A phenylalanine followed directly by a proline is the most distinctive feature of this site: an aromatic ring beside a rigid, greasy neighbor, on a phage tail assembly protein from Pannonibacter. Around the pair lie small helical residues, an arginine, and a nearby aspartate and lysine. The binder is an antibody Fv, with a heavy chain (HC) and a light chain (LC). Every structure and every binding effect described here is computed, not measured. Residues are numbered sequentially along each chain as shown, not by an antibody scheme.

Target: MTDTAETAASGETLTHGLIVPITVDGKAVTHLTLTEPDVAGMLAAATIGGGDAAREMAAQHAVACGLSFPDFMKIKARDMSVIMKLCQRWFGAGNGSGSGS

Starting design: VH: EVQLVESGGGLVQPGGSLRLSCVASGLTFDKYAMSWVRQAPGKGLEWVSAISGIDGSTYYSDSVKGRFTISRDSSMNTLYLQMDSLRVEDTAVYFCARHGEYYDDSSGYSSTYLDYWGQGTLVTVSS VL: QSVVTQPPSVSAAPGQKVTISCSGGSFLKYQGYVSWYQQLPGTAPKLLIYDSNKRPSGIPDRFSGSKSGTSATLDITGLQTGDEADYYCGTRLSFNTPWVFGGGTKLTVL

Predicted structure:
């Protein structure tokens, strides 16, 4: 009941257990909650990217993870691979996944 | 003793040019980003331009892009701002400032804040 | 216009506490770190707080900063008349160097 209500109220969320925990504000973070970015988050990511496509892509994933960009930059490559795969459901058209390309 | 000293301000007509200098002593620009920040009379701080400590890339606010050119000479520990096509709204005190942490290639990210500031030099654009 | 905003003024009596906000919405939430600058009348700005909550050497601990979600705050306790100044928050506009300031907050100590 409570878990179902939380999922229904917040829309789709995904959880990723970090292979390598990171430190955010002096506290260990072992799990990330991923949510679909809203337009405000995507605009923030575009500004942070500053015209660099790779930085903007990283910032978009930081938004999806609910992390500031500096904290997201602590993520290790193994975890980044999983995060990108999970986020394909929201960013997939630009990643060349499956449909008509 | 750490100092940043700006010079080159003065009175100039609209459409004119000035070159500002900022000389550092007791600190270096090596691997540090540097900025120009201005303050119009009675107004707040406005970032104008920066030059990267990593590769010398330059950045400009939209209000000055195409008219101002930032550069530096690391051997002389001097930062420059060439200001062309000056407008009345460019009237301000211009400060140079150093970004506090230099870029560390191993982390790929640097924290940034403006840790040292000069005293400022006044630029007045008036006909 | 600025991506971060501050109240234009705050005031309190000597010995009191004041809080100055720096609000940036989603941008500030995802940009991360904020720094604070004090500008005493007729002087250049001085770094007061960096990395949102750290003090450079020589800054007394009655100045403190924090960042939560879409805003950052500067707290000043034990106000002194010498604290009358303009206070600015600043943050990186993008990864590679462009910078932005809030509009500034004038602190009056009554």
């Amino acid at each position: 009941m409570t878990d179902t209500a939380e999922t229904a109220a917040s829309g789709e969320t995904l959880t990723h257990g970090l292979i390598v925990p990171i430190t955010v504000d002096g506290k260990a973070v072992t799990h990330l909650t991923l949510t679909e970015p809203d337009v405000a988050g995507m605009l923030a990511a575009a500004t942070i990217g500053g015209g660099d496509a790779a930085r903007e892509m990283a910032a978009q994933h930081a938004v999806a993870c609910g992390l500031s960009f500096p904290d997201f930059m602590k993520i290790k490559a193994r975890d980044m691979s999983v995060i990108m795969k999970l986020c394909q459901r929201w960013f997939g058209a630009g990643n060349g996944s499956g449909s008509g390309s | 003793e750490v100092q940043l000293v700006e010079s080159g301000g003065g009175l100039v007509q609209p459409g004119g040019s000035l070159r500002l200098s900022c000389v550092a002593s007791g600190l270096t620009f090596d691997k540090y980003a540097m900025s120009w920040v201005r303050q119009a009379p009675g107004k707040g701080l406005e970032w104008v331009s920066a030059i990267s400590g990593i590769d010398g890339s330059t950045y400009y606010s939209d209000s000055v892009k195409g008219r101002f050119t930032i550069s530096r000479d690391s051997s002389m520990n001097t930062l420059y701002l060439q200001m062309d096509s000056l407008r009345v709204e460019d009237t301000a005190v211009y400060f140079c400032a150093r970004h506090g942490e230099y870029y560390d290639d191993s982390s790929g990210y640097s924290s940034t804040y403006l840790d040292y500031w000069g005293q400022g030099t006044l630029v007045t654009v008036s006909s | 216009q600025s991506v971060v905003t501050q109240p234009p003024s705050v005031s309190a009596a000597p010995g009191q506490k004041v809080t100055i906000s720096c609000s940036g919405g989603s941008f500030l939430k995802y940009q991360g770190y904020v720094s604070w600058y004090q500008q005493l009348p007729g002087t250049a700005p001085k770094l007061l707080i960096y990395d949102s909550n750290k003090r450079p050497s020589g800054i007394p601990d009655r100045f403190s900063g924090s960042k939560s979600g879409t805003s950052a705050t500067l707290d000043i306790t034990g106000l002194q008349t010498g604290d009358e100044a303009d206070y600015y928050c600043g943050t990186r506009l993008s990864f590679n160097t462009p910078w932005v300031f809030g509009g500034g907050t004038k602190l009056t100590v009554l």

In the target, the central pair is Phe69 and Pro70, with Ile48, Arg55, Asp71 and Lys74 close by. The starting design has no confidently predicted pose, so its contacts cannot be read.

The first design combines HC Gly108→Ala, in CDR-H3, with LC Gly32→Glu, in CDR-L1. This variant has a predicted loss of affinity, and the starting design remains the best. The changes add a methyl group to the heavy chain and a negatively charged side chain to the light chain. Neither the old nor the new pose is reliable, so the contacts offer no explanation.

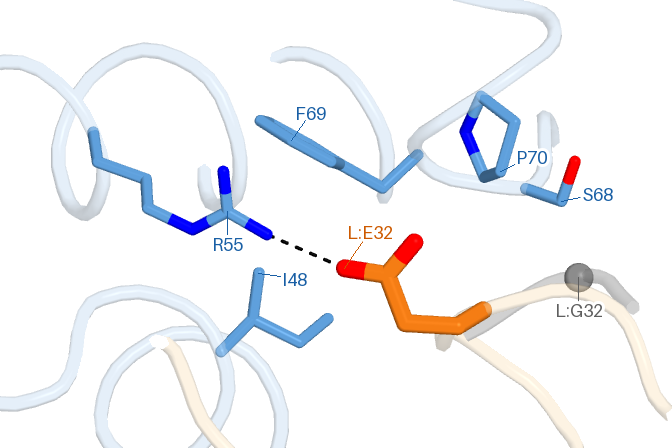
LC Gly32→Glu near target residues Ile48, Arg55, Ser68, Phe69 and Pro70, with the old side chain in gray, the new one in orange and the target's residues in blue. In every panel, a dashed line is a polar contact in that particular model; a bond that most other predictions lack is treated as absent in the text.

The next design carries HC Tyr103→Ile in CDR-H3 together with LC Arg92→Trp and LC Phe95→Ala, both in CDR-L3. The combination is expected to lower affinity for the target, so the starting design is kept. It exchanges one aromatic ring for an aliphatic chain, trims another to a methyl group, and replaces a positive charge with a large aromatic. Without a dependable pose on either side, the loss cannot be assigned to any one of them.

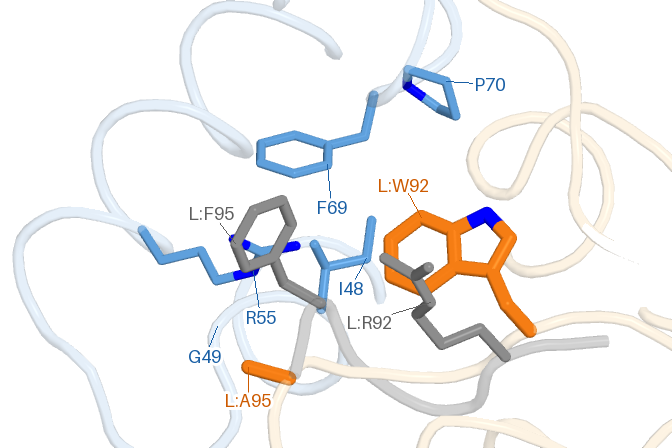
LC Phe95→Ala and LC Arg92→Trp near target residues Ile48, Gly49, Arg55, Phe69 and Pro70.

Three light-chain changes follow: Phe27→Trp and Tyr30→Arg in CDR-L1, and Ser94→Ala in CDR-L3. Together they give a worse binder by prediction, and the starting design still stands. Position 27 gains a bigger ring, position 30 trades its ring for a charge, and position 94 loses its hydroxyl. The contacts are again unresolved before and after, so the cause stays open.

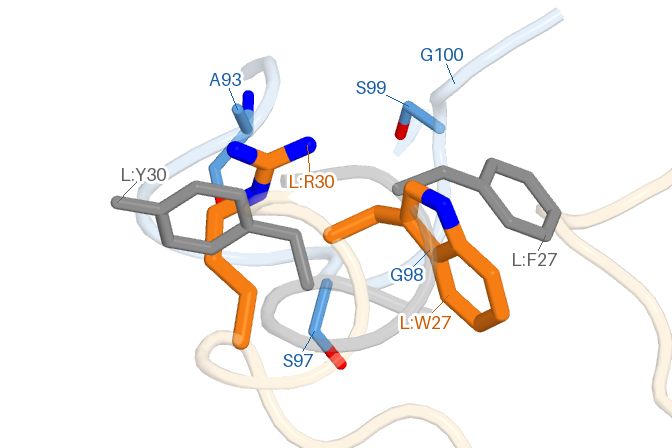
LC Tyr30→Arg and LC Phe27→Trp, with the old binder laid onto the new pose, near target residues Ala93, Ser97, Gly98, Ser99 and Gly100.

Another design joins HC Gly100→Ser and HC Ser106→Pro, both in CDR-H3, with LC Arg92→Trp in CDR-L3. When these changes are introduced into the starting design, predicted binding to the target is improved, and all three are carried forward. The pose now becomes readable. LC Trp92 lies against target Ile48 and Phe69, while HC Ser100 and HC Pro106 make no lasting contact. A large aromatic plausibly suits this greasy patch better than a charged arginine, but the three changes are not separated.

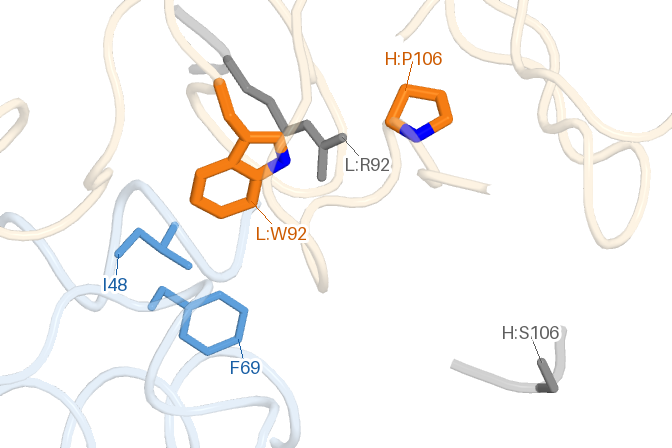
LC Arg92→Trp and HC Ser106→Pro near target residues Ile48 and Phe69.

From this new best, HC Ser110→Ala in CDR-H3 is paired with LC Phe95→Ala in CDR-L3. Predicted recognition of the target is poorer than in the best design so far, which is retained. HC Ser110 only grazes target Pro70. LC Phe95 does more: it packs against Ile48, Arg55 and Phe69, and its backbone hydrogen-bonds with the backbone of Ile48. The variant's pose is uncertain, but alanine is too small to replace the ring's packing, which may contribute to the loss.

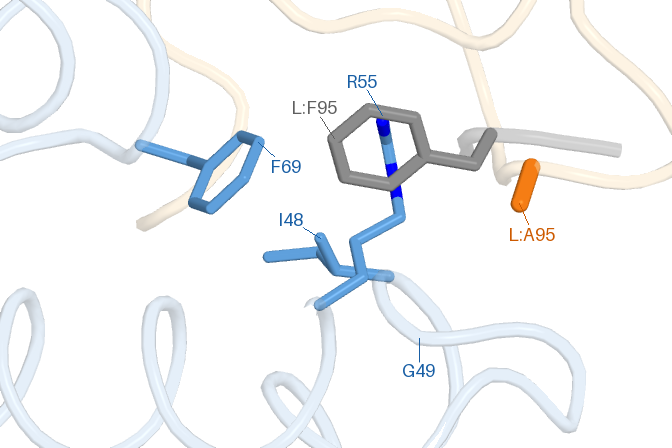
LC Phe95→Ala near target residues Ile48, Gly49, Arg55 and Phe69.

The light chain next receives Phe27→Leu and Tyr30→Trp in CDR-L1 and Ser94→Leu in CDR-L3. This variant has a large predicted loss of affinity and is set aside. In the best design so far, Phe27 packs on target Ala44 and Thr47, Tyr30 packs on Val63 and shares a backbone-to-backbone hydrogen bond with Phe69, and Ser94 rests on Ile48. The new contacts cannot be trusted. Bulkier side chains at positions 30 and 94 may fit poorly, though the changes are not tested apart.

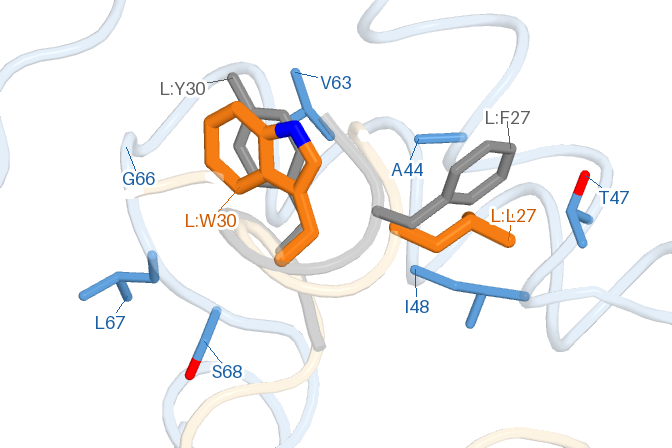
LC Tyr30→Trp and LC Phe27→Leu near target residues Ala44, Thr47, Ile48, Val63, Gly66, Leu67 and Ser68.

HC Tyr109→Thr in CDR-H3 is then combined with LC Ser94→Ala and LC Phe95→Trp in CDR-L3. The set is expected to lower affinity for the target by a wide margin, and the best design so far is unchanged. HC Tyr109 has no stable contact to lose, whereas LC Ser94 touches Ile48 and LC Phe95 packs on Ile48, Arg55 and Phe69. Tryptophan keeps an aromatic character but is larger than phenylalanine, so size may matter here. The variant has no clear pose to confirm this.

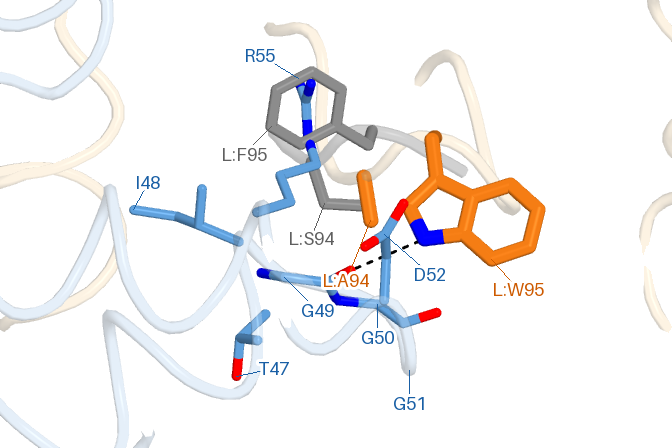
LC Phe95→Trp and LC Ser94→Ala near target residues Thr47, Ile48, Gly49, Gly50, Gly51, Asp52 and Arg55.

Two light-chain changes come next, Ser26→Phe in CDR-L1 and Phe95→Ile in CDR-L3. The pair makes a far worse binder by prediction, and neither change is kept. Ser26 is a small residue packed against target Ala40, and Phe95 holds the contacts already described. Isoleucine is greasy but lacks the aromatic ring, while phenylalanine at position 26 adds much bulk. Either could be responsible, and the new pose is too uncertain to decide.

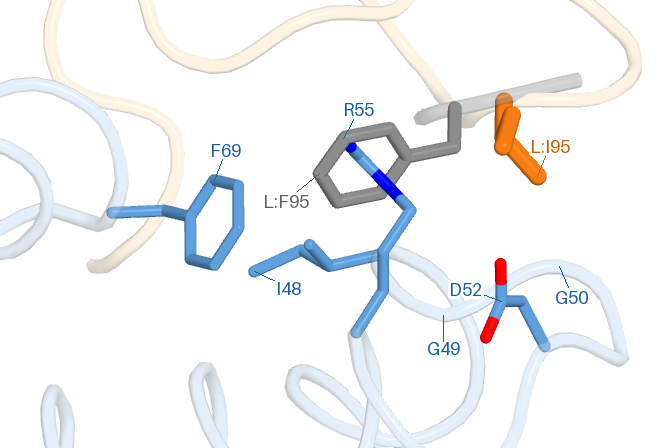
LC Phe95→Ile near target residues Ile48, Gly49, Gly50, Asp52, Arg55 and Phe69.

HC Ser110→Ala in CDR-H3 returns, now with LC Gln31→Gly in CDR-L1 and LC Asn96→Gln in CDR-L3. When these changes are introduced into the best design so far, predicted binding is greatly improved, and all three are carried forward. HC Ala110 now packs on target Pro70, where serine made only slight contact; a nonpolar methyl plausibly suits proline better. LC Gly31 keeps only light contacts, with Ile48 among them. LC Gln96 still packs on Gly50 but gives up asparagine's hydrogen bond to that residue's backbone. Elsewhere, LC Tyr33 gains packing on Pro70. The gain belongs to the set.

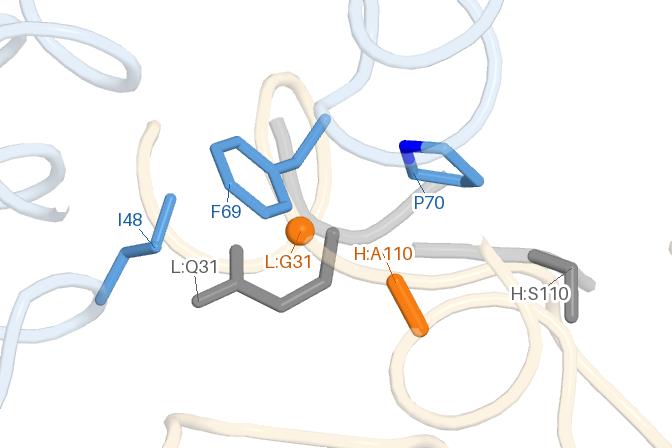
LC Gln31→Gly and HC Ser110→Ala near target residues Ile48, Phe69 and Pro70.

On that background, LC Phe27→Leu in CDR-L1 is joined by LC Ser52→Asn in CDR-L2. Predicted recognition of the target is improved over the best design so far, and both changes are kept. Leu27 packs on Thr47 but no longer on Ala44, and Asn52 comes just within reach of Asp25. Other contacts shift too: HC Ala110 adds Phe69, HC Ser111 packs on Pro70, and the backbone of LC Leu93 hydrogen-bonds to Arg55, while LC Trp92 leaves Ile48 and LC Asn53 loses its hydrogen bond to Asp25. The direct contacts of the changed residues do not by themselves explain the gain.

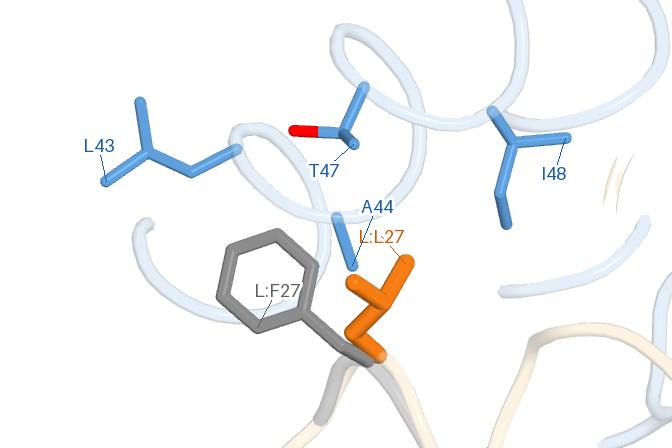
LC Phe27→Leu near target residues Leu43, Ala44, Thr47 and Ile48.

The following design restores phenylalanine with LC Leu27→Phe, and adds LC Tyr30→Gly, also in CDR-L1, and LC Thr97→Ser in CDR-L3. This variant has a large predicted loss of affinity, so the leucine design stays the best. There, Tyr30 packs on target Val63 and Gly66, and the side chain of Thr97 hydrogen-bonds to the backbone of Thr47. Glycine removes the tyrosine side chain entirely, a likely cost, although the variant's pose is unclear and the changes arrive together.

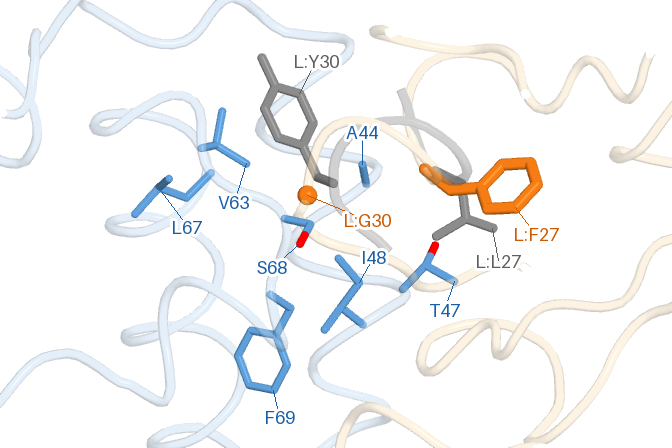
LC Tyr30→Gly and LC Leu27→Phe, with the variant laid onto the earlier design's pose, near target residues Ala44, Thr47, Ile48, Val63, Leu67, Ser68 and Phe69.

Three CDR-L1 changes are tried next: LC Ser26→Asp, LC Gly32→Asp and LC Tyr33→His. They are expected to lower affinity for the target strongly, and none is retained. Asp26 sits near target Asp38, a like charge, and Asp32 makes no more of Pro70 than glycine does. Tyr33 packs on Pro70 and Asp71 and hydrogen-bonds to Asp71 and Lys74; His33 keeps only the Pro70 packing. LC Thr97 also loses its contacts with Thr47. Charge repulsion and the missing hydrogen bonds are both plausible causes.

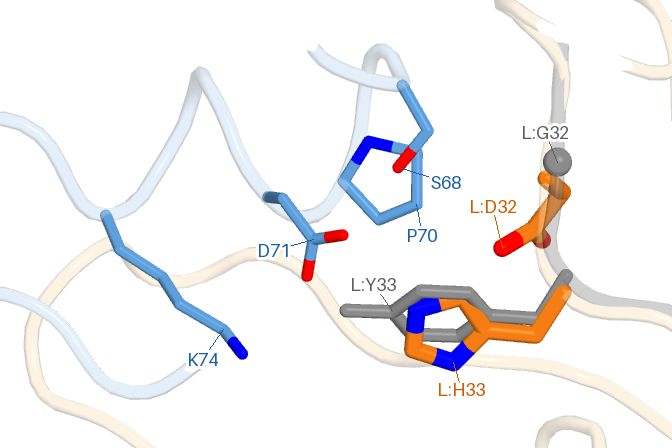
LC Tyr33→His and LC Gly32→Asp near target residues Ser68, Pro70, Asp71 and Lys74.

LC Leu27→Arg and LC Tyr33→Leu, in CDR-L1, are then combined with LC Ser94→Ala in CDR-L3. The result is a far worse binder by prediction, and the best design so far holds. Arg27 packs on target Ala44 and Thr47, and Ala94 packs on Thr47, so contact is not lost at either position. Leu33, however, keeps only Pro70. Leucine has no polar group to replace tyrosine's hydrogen bonds to Asp71 and Lys74, which may account for part of the loss.

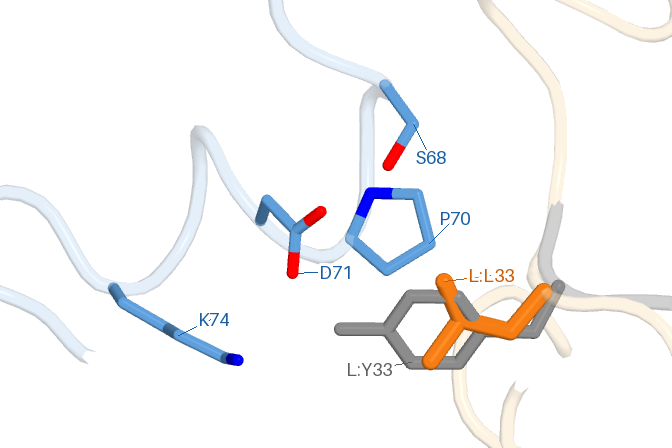
LC Tyr33→Leu near target residues Ser68, Pro70, Asp71 and Lys74.

A further light-chain design brings Gly32→Tyr and Tyr33→Phe in CDR-L1 and Thr97→Tyr in CDR-L3. When they are introduced into the best design so far, predicted binding is greatly weakened, and the changes are dropped. Tyr32 gains packing on target Ile48, Phe69 and Pro70, and Phe33 still packs on Pro70 and Asp71. But Phe33 lacks the hydroxyl and loses the hydrogen bonds to Asp71 and Lys74, and Tyr97 has no steady contact in place of threonine's bond to Thr47. The added aromatic packing apparently does not make up for lost polar contacts.

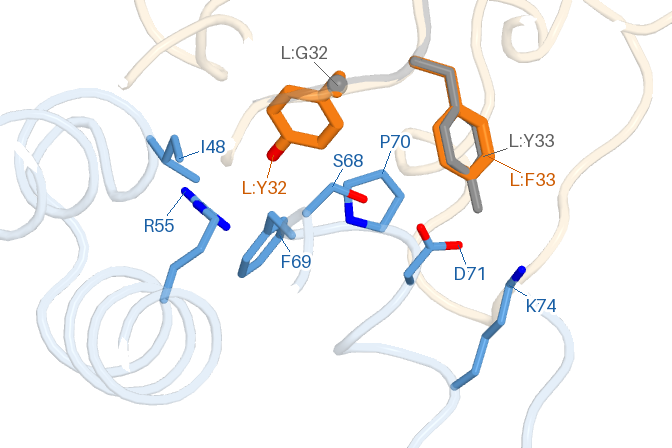
LC Tyr33→Phe and LC Gly32→Tyr near target residues Ile48, Arg55, Ser68, Phe69, Pro70, Asp71 and Lys74.

HC Ser107→Gly and HC Ser111→Asn in CDR-H3 are tested with LC Asn52→Arg in CDR-L2. Predicted recognition of the target is poorer than in the best design so far, which is kept. Arg52 forms a salt bridge with target Asp71 and a hydrogen bond to Ser68, as its charge would allow. Yet HC Asn111 touches Pro70 only lightly, HC Ala110 leaves Phe69, and the hydrogen bonds from LC Leu93 to Arg55 and from LC Thr97 to Thr47 disappear. The new salt bridge may simply not offset these losses.

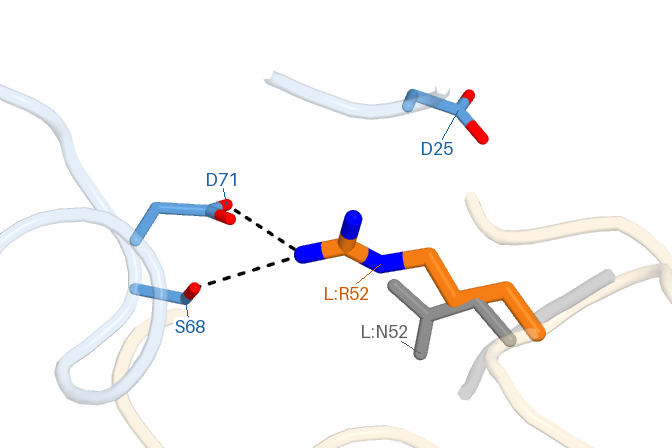
LC Asn52→Arg near target residues Asp25, Ser68 and Asp71.

The overall best is therefore the design that introduces LC Leu27 and LC Asn52 on top of the earlier accepted changes. It is predicted to bind far better than the starting design, through a confidently modelled interface.

Final design: VH: EVQLVESGGGLVQPGGSLRLSCVASGLTFDKYAMSWVRQAPGKGLEWVSAISGIDGSTYYSDSVKGRFTISRDSSMNTLYLQMDSLRVEDTAVYFCARHSEYYDDPSGYASTYLDYWGQGTLVTVSS VL: QSVVTQPPSVSAAPGQKVTISCSGGSLLKYGGYVSWYQQLPGTAPKLLIYDNNKRPSGIPDRFSGSKSGTSATLDITGLQTGDEADYYCGTWLSFQTPWVFGGGTKLTVL

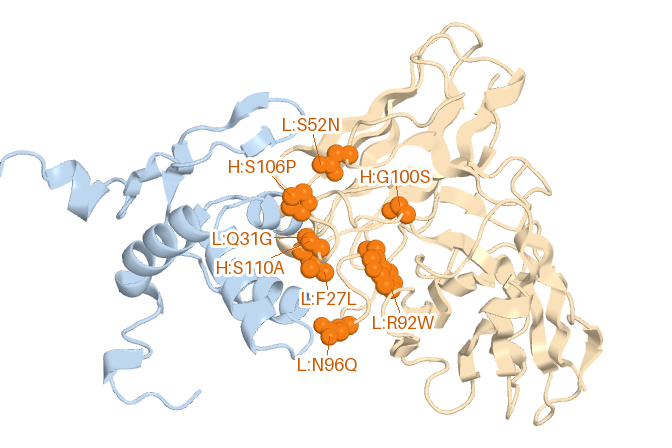
The whole final complex, with the target in pale blue, the binder in pale orange and the side chains that differ from the start shown as orange spheres.

For this target, the predictions favor a light chain that carries most of the interface, supported by a small, close-fitting CDR-H3. LC Tyr33 needs both its ring, for Pro70 and Asp71, and its hydroxyl: histidine, leucine and phenylalanine all lose the hydrogen bonds to Asp71 and Lys74, and all appear in much weaker designs. LC Tyr30 is best left as tyrosine against Val63 and Gly66, since designs with arginine, tryptophan or glycine there all fare worse. LC Thr97 calls for a small side chain that can hydrogen-bond to the backbone of Thr47; serine and tyrosine both occur in failed combinations, though serine's own effect is unresolved.

LC Phe95 also seems worth keeping, as alanine, tryptophan and isoleucine each accompany a loss, even though its packing is not prominent in the final interface. At LC position 27, leucine against Thr47 is favored in the final background, but it also appears in an earlier losing set, so its value may depend on its neighbors. On the heavy chain, a small nonpolar residue at position 110 suits Phe69 and Pro70, and serine at 111 is preferable to asparagine on present evidence.

What to avoid is bulk or negative charge at LC positions 26 and 32, where every such change coincides with a loss, and a new salt bridge bought at the expense of established contacts. Most of these changes were tested in groups, so these are leanings to be checked one change at a time, not settled rules.